The target is the alkaline phosphatase synthesis transcriptional regulatory protein SphR from Planctomycetia. Its site is a largely nonpolar patch of helix and adjoining loop, bordered by polar and charged residues.

Target sequence: MEFGPPPRILLVEDEALLRRLVAQFLRGDGFDVVEAADGLLAVELFESEGPFDMVLLDLNLPGLPGVEVCRRIRKVEPSQPVMICSAAILDSHVESLTALGVQQFLTKPYHPEELLRRISVLLDGPDRAPGAAPPHRTPHSLRRPRAASHVLSNRDAID

Starting 65-residue minibinder: MLTEEELKKIQKEIKKTGDKTSSYFFDIFRKRQLDLAKKDPEKAEEIFGDSPAGKELKKMHKKLQ

A model of the two together, with the target as the first chain:
């Protein structure tokens, strides 16, 4: 039996085209999405529209930088699941975000299926949002062992 | 829901910028719309209308009756 409200995502992305496409994709896949186009709005919405099961956060934002958005969110809710989705992730970003407890990074360009896989990992992991219902039972037709990645077995030799 | 005008703007912008992530999401959105239209005559009319694809979908739906 399927229960519980849809997982609620705060999507923080300043590029209007991508933000709209990602939001449409996630809504079509059953998620409840709140969009923020800048860092200050993201912090405001996090506090006024929560709780959120996770935050999808771009680092390059107008207003408040993404690392600072993450810091403020984690100050309000220390266990808030956050995934970083960004084109450029500097070593200093990684150090700051790792110190804040962020473990999920997704580098642009990425495929929508990889986004869904990482969301599933984050929602099932130790950073699961407080009070969230347990994940719905995964239909067995969608189960795949993570360790069965063929990428390593298809290693290309250049030369 | 995206309008036909918005879809044209999105496709032009993706072509202009070459943004691969947006292209991947746009392709899935288009596939989902077509799949929905194949299953649901009302959605086929709403999404495609009198376009060539919409006319083919109407023919397909009549055969299933």
């Amino acid at each position: 039996m399927e229960f519980g409200p849809p997982p609620r995502i705060l999507l923080v992305e300043d590029e209007a085209l991508l933000r709209r496409l990602v939001a449409q994709f996630l809504r079509g896949d059953g998620f409840d999405v709140v969009e923020a186009a800048d860092g200050l709005l993201a912090v405001e919405l996090f506090e006024s529209e929560g709780p959120f099961d996770m935050v999808l956060l771009d680092l390059n934002l107008p207003g408040l930088p993404g690392v600072e958005v993450c810091r403020r969110i984690r100050k309000v809710e220390p266990s808030q699941p956050v995934m970083i989705c960004s084109a450029a992730i500097l070593d200093s970003h990684v150090e700051s975000l790792t110190a804040l407890g962020v473990q999920q990074f997704l580098t642009k360009p990425y495929h929508p299926e990889e986004l869904l896989r990482r969301i599933s990992v984050l929602l099932d992991g130790p950073d699961r949002a407080p009070g969230a219902a347990p994940p719905h039972r995964t239909p067995h037709s969608l189960r795949r062992p993570r360790a069965a990645s063929h990428v390593l077995s298809n290693r290309d030799a250049i030369d | 829901m995206l309008t036909e005008e918005e879809l044209k703007k999105i496709q032009k912008e993706i072509k202009k910028t070459g943004d691969k992530t947006s292209s991947y999401f746009f392709d899935i959105f288009r596939k989902r719309q077509l799949d929905l239209a194949k299953k649901d005559p009302e959605k086929a009319e709403e999404i495609f209308g009198d376009s060539p694809a919409g006319k083919e979908l109407k023919k397909m739906h009549k055969k299933l009756q």

Binding has not been measured; all structures and outcomes here are computed predictions. The site includes target L17, L18, L21, V22 and F25, along with the stretch from K108 to P112, and the binder meets it mainly through helix 2. Both chains have an F25. Each mutant carries substitutions in the binder and is compared with its parent, the best design so far.

The first mutant combines E5K and K8E in helix 1 with R30K in helix 2, replacing residues with no lasting target contact. In the prediction, these substitutions seem favorable to binding. The binder shifts, but the new side chains also stay off the target, so contacts do not explain the gain. This mutant becomes the parent.

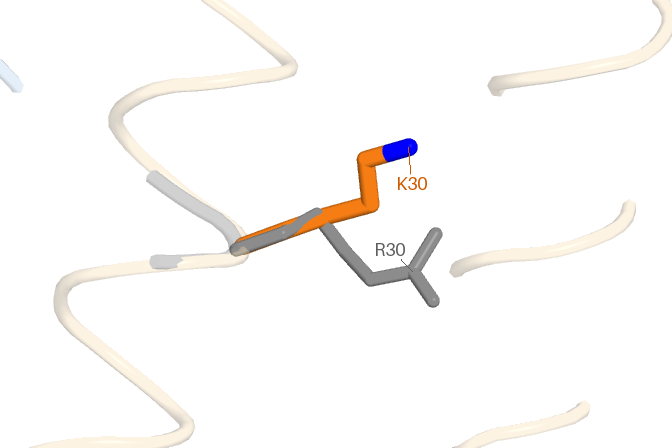
R30K is shown with the old side chain gray and the new orange; target residues, blue in close-ups, are too distant to appear. Only one of the repeated predictions is pictured each time, with dashes for its possible hydrogen bonds; some don't hold up in repeat predictions, and the text doesn't count them.

I10V, T21D and S22Y alter an isoleucine resting on target L17, a threonine that touches target L18 and hydrogen-bonds to the Y110 backbone, and a serine grazing target L18 and L21. Predicted binding is severely impaired, and no reliable pose emerges. Putting a charge in the threonine's place may contribute.

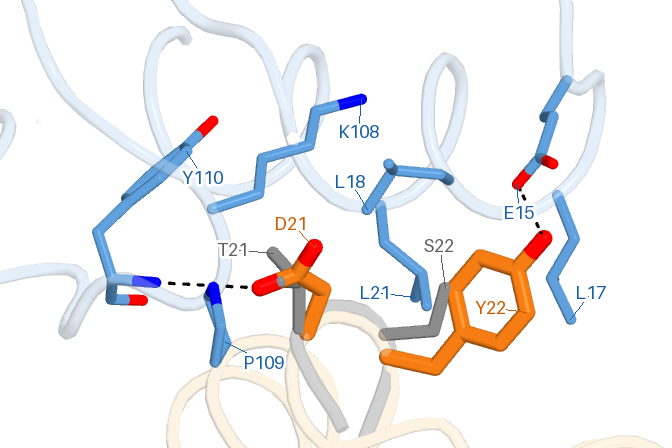
T21D and S22Y are shown with target L17, L18, L21 and Y110.

K20G, S22M and F25V change the lysine on target P109, the same serine, and the phenylalanine seated among target V22, F25, Y110, P112 and L115. If they are made, binding is expected to be much poorer. Methionine reaches target E15, L17 and L18, but glycine scarcely meets P109, and valine loses target F25, Y110 and L115. Valine is probably too small to replace the ring.

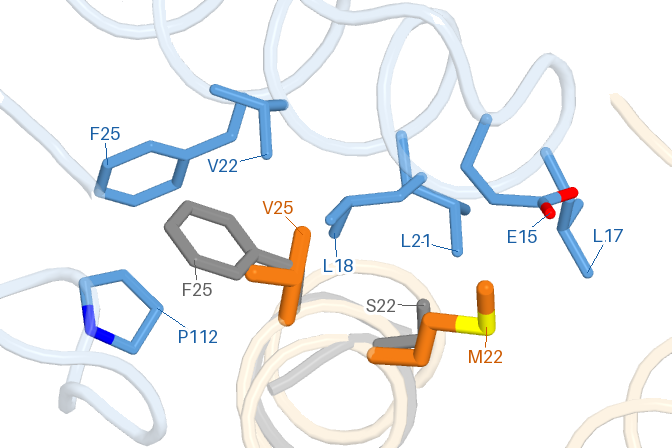
F25V and S22M are shown with target L17, L18, L21, V22 and P112.

F25V is next paired with R32Y, replacing an arginine that lies on target F25, hydrogen-bonds to its backbone and forms a salt bridge with target D29. In the parent, this pair seems unfavorable to modelled binding. The binder sits differently, with valine against target L18 and K108 to Y110, and tyrosine against target F25 and H111 to E113. Losing both ring and salt bridge may release the original pose.

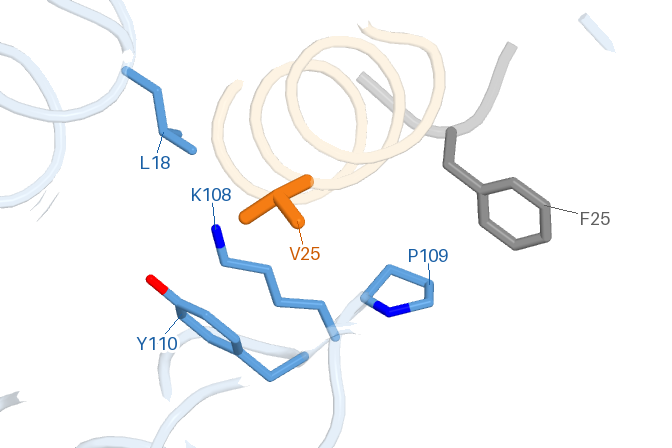
F25V is shown near target L18, K108, P109 and Y110, with the parent overlaid on the new pose.

S22F, F25M and I28K replace the serine near target L18, the phenylalanine on target V22 and L115, and an isoleucine on target F25 and P112. Computed binding is greatly impaired. The new phenylalanine meets target L17, L18 and L21, methionine keeps much of the old packing, and lysine pairs with target E113. However, binder I14, T21 and Y24 each lose packing, which suggests a disturbed overall fit.

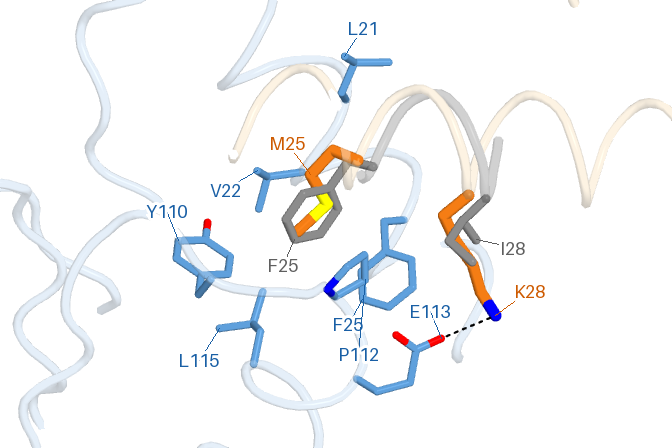
F25M and I28K are shown with target V22, F25, P112 and E113.

D19E lengthens a loop residue that brushes target L18, while R32H replaces the partner of target D29. If both are made, binding is predicted to be far poorer. No dependable pose results. Histidine, shorter and mostly neutral, probably cannot sustain the salt bridge.

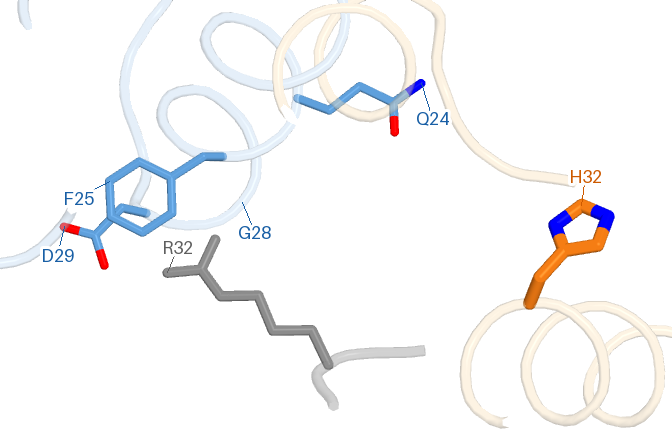
R32H is overlaid on the parent's pose near target Q24, F25, G28 and D29.

E13Y, F25V and R32L change the glutamate on target L17, the phenylalanine in the nonpolar patch and the arginine at target D29. Together they seem highly unfavorable to predicted binding. The binder cannot be placed with confidence, plausibly because ring and salt bridge are again both missing.

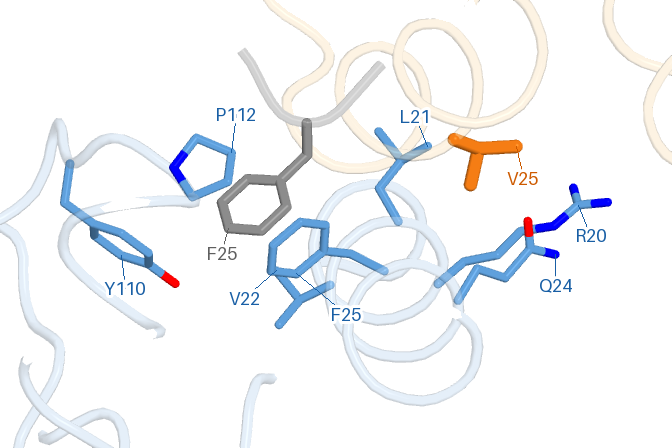
F25V is overlaid on the parent's pose near target L21, V22, F25 and Y110.

S22L enlarges the serine beside target L18 and L21, and K30M replaces a lysine with no stable contact. Modelled binding is impaired. Leucine lies against target L17, L18 and L21, and the binder's N-terminus gains target R20, but binder I14 and F26 lose their contacts. Bulk at position 22 may displace neighboring packing.

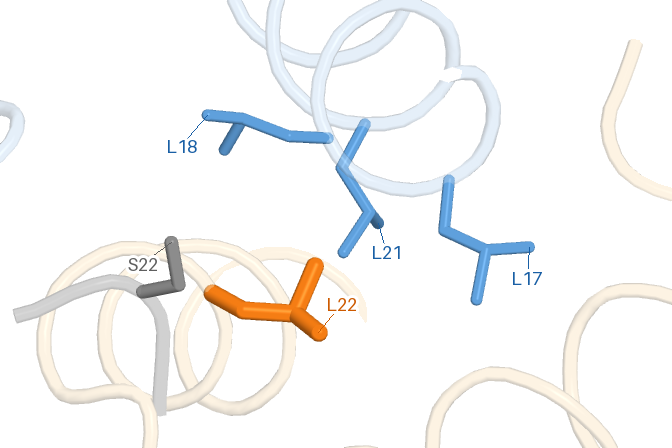
S22L is shown near target L17, L18 and L21, with the parent overlaid on the new pose.

E13K and F26M replace residues resting on target L17 and L21, respectively. With these substitutions, binding is expected to be poorer. Methionine keeps the L21 contact, while lysine only skims L17. Thinner packing or the charge reversal could be responsible.

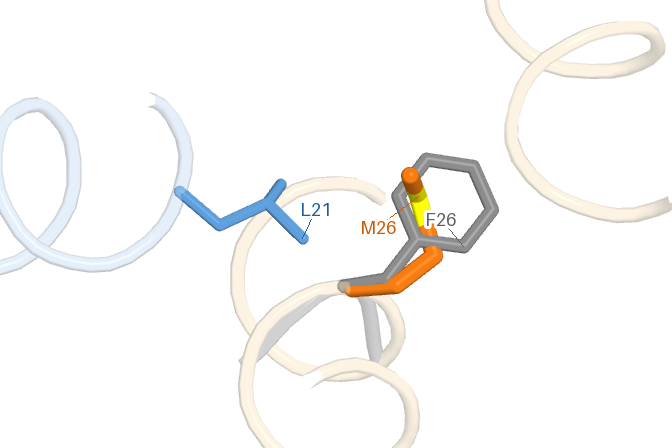
F26M is shown with target L21.

L2I, E13V and F25Q alter a loop leucine grazing target R20, the glutamate on target L17 and the phenylalanine in the nonpolar patch. In the prediction, they seem strongly unfavorable to binding. The pose is uncertain; a polar amide probably suits the ring's hydrophobic surroundings poorly.

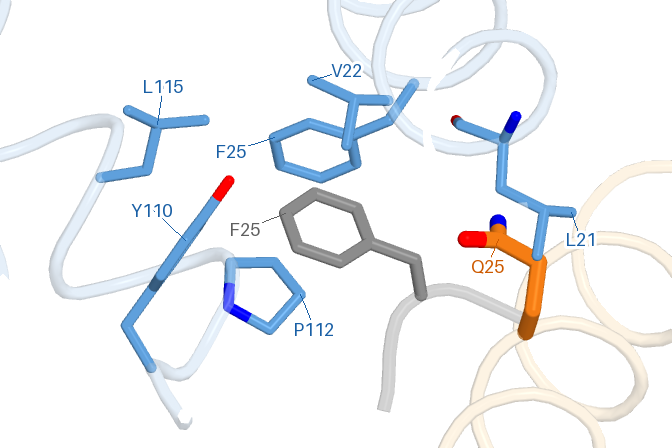
F25Q is overlaid on the parent's pose near target V22, F25, Y110 and L115.

S22R, Y24D and F25L replace the serine near target L18, a tyrosine lying along target Y110, H111 and P112, and the adjacent phenylalanine. Predicted binding is sharply impaired, with no trustworthy pose. Removing both rings while bringing charges to a nonpolar surface is a likely cause.

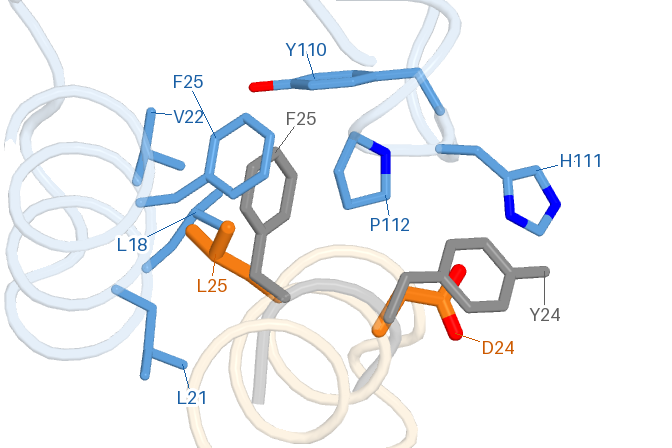
F25L and Y24D are overlaid on the parent's pose near target F25, Y110, H111 and P112.

D19M, K20I and T21I change the start of helix 2 and the loop before it, which face target L18, P109 and Y110. If they are made, binding is expected to be much poorer. No convincing placement is found. Isoleucine lacks threonine's hydroxyl, so loss of the hydrogen bond may contribute.

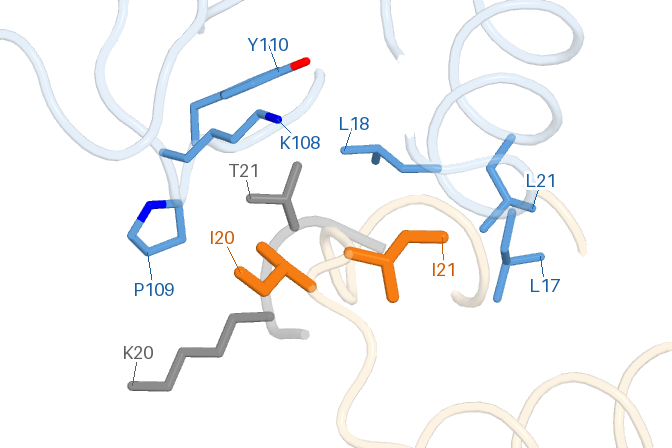
T21I and K20I are overlaid on the parent's pose near target L18, P109 and Y110.

L2E, T21V and F25V replace the leucine near target R20, the threonine bonded to target Y110 and the phenylalanine in the patch. In the parent, they seem very unfavorable to computed binding, and the pose is unresolved. Valine mimics threonine's shape without its hydroxyl, but that effect cannot be separated from losing the ring.

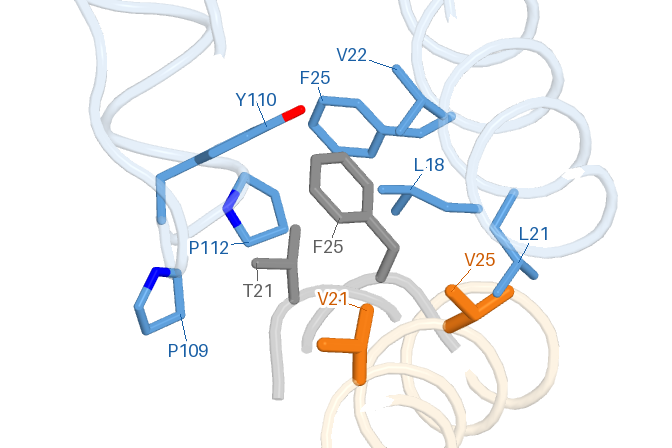
F25V and T21V are overlaid on the parent's pose near target L18, V22, F25 and Y110.

Y24S, F25P and I28W change residues that all touch target P112. Modelled binding is heavily impaired, leaving no reliable contacts to inspect. Proline probably distorts helix 2, compounding the loss of the rings at 24 and 25.

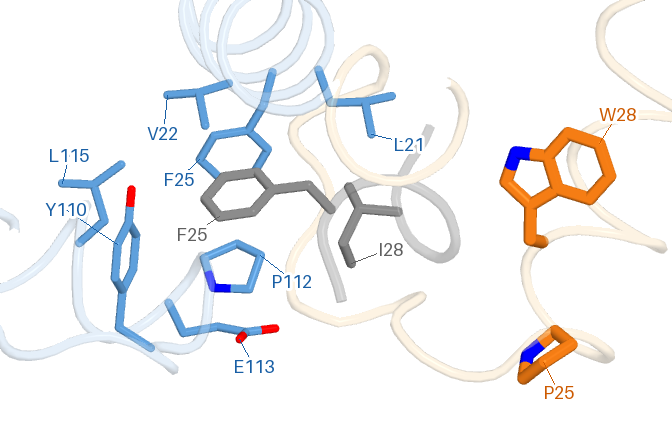
F25P and I28W are overlaid on the parent's pose near target F25, Y110, P112 and E113.

L2Y and Y24F alter the leucine grazing target R20 and the tyrosine along target Y110 to P112. If both are made, binding is predicted to be comparable. Binder Y2 only brushes target R20 and Q24, while F24 keeps the tyrosine's contacts, suggesting that the hydroxyl is dispensable. The parent is retained, still carrying only E5K, K8E and R30K.

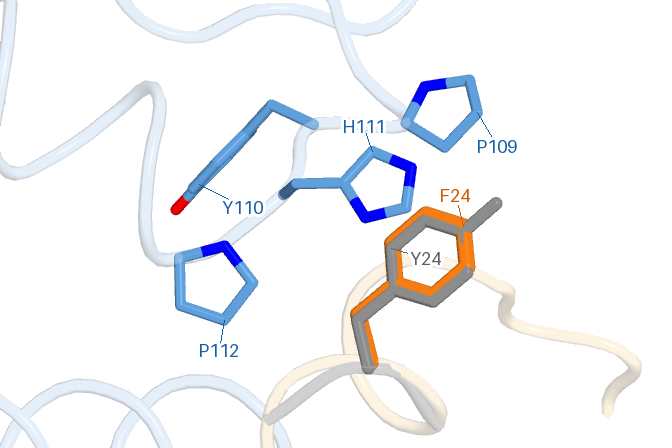
Y24F is shown with target P109, Y110, H111 and P112.

F29A and Q33F, both in helix 2, replace a phenylalanine against target Q24 and a glutamine with no persistent contact. In the parent, they seem highly favorable to predicted binding. Alanine hardly reaches target L21 and F33 makes no lasting contact, but the binder shifts. Its I47 backbone and S51 now hydrogen-bond to target Q24, and its F48 packs there, while binder I10, E13 and F26 lose their contacts. Removing the ring may let helix 3 approach, although neither substitution is tested alone. Both are kept.

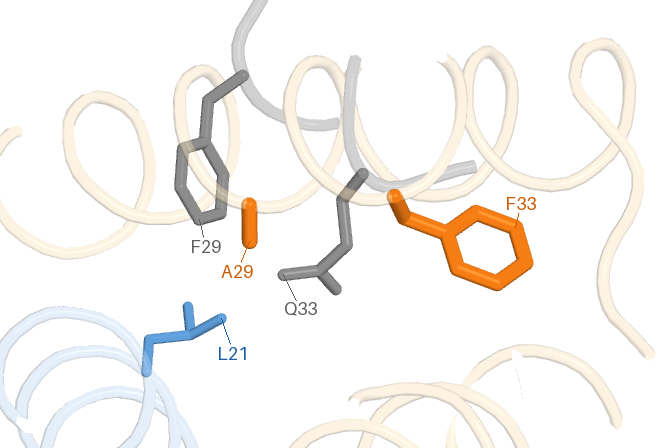
F29A and Q33F are shown with target L21, with the parent overlaid on the new pose.

The best design carries E5K, K8E, F29A, R30K and Q33F. It is predicted to bind far better than the starting design, through a confidently modelled interface.

Final sequence: MLTEKELEKIQKEIKKTGDKTSSYFFDIAKKRFLDLAKKDPEKAEEIFGDSPAGKELKKMHKKLQ

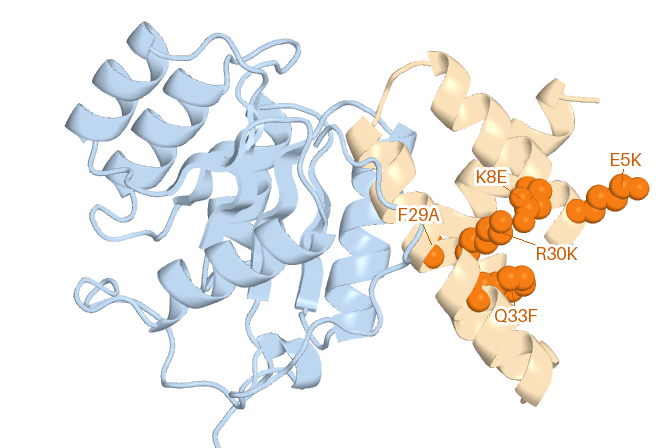
The final complex shows the target in pale blue, the binder in pale orange and the substituted side chains as orange spheres.

Against this target, the predictions favor an interface built on binder helix 2, although grouped substitutions make each position's role an inference. They favor phenylalanine at 25 in the nonpolar patch, tyrosine or phenylalanine at 24 along target Y110 to P112, threonine at 21 for the hydrogen bond to the target backbone, and arginine at 32 opposite target D29. Binder K20 and I28 pack at the flanks. Around this core, binder I14, E56 and M60 cover target L17, and binder P52 and A53 meet target R20. A small residue at 29, tested together with F33, appears to leave room for binder I47, F48 and S51 around target Q24. The predictions disfavor combinations that remove the core rings, the threonine hydroxyl or the arginine, or that enlarge binder S22, even when the replacements make new contacts of their own.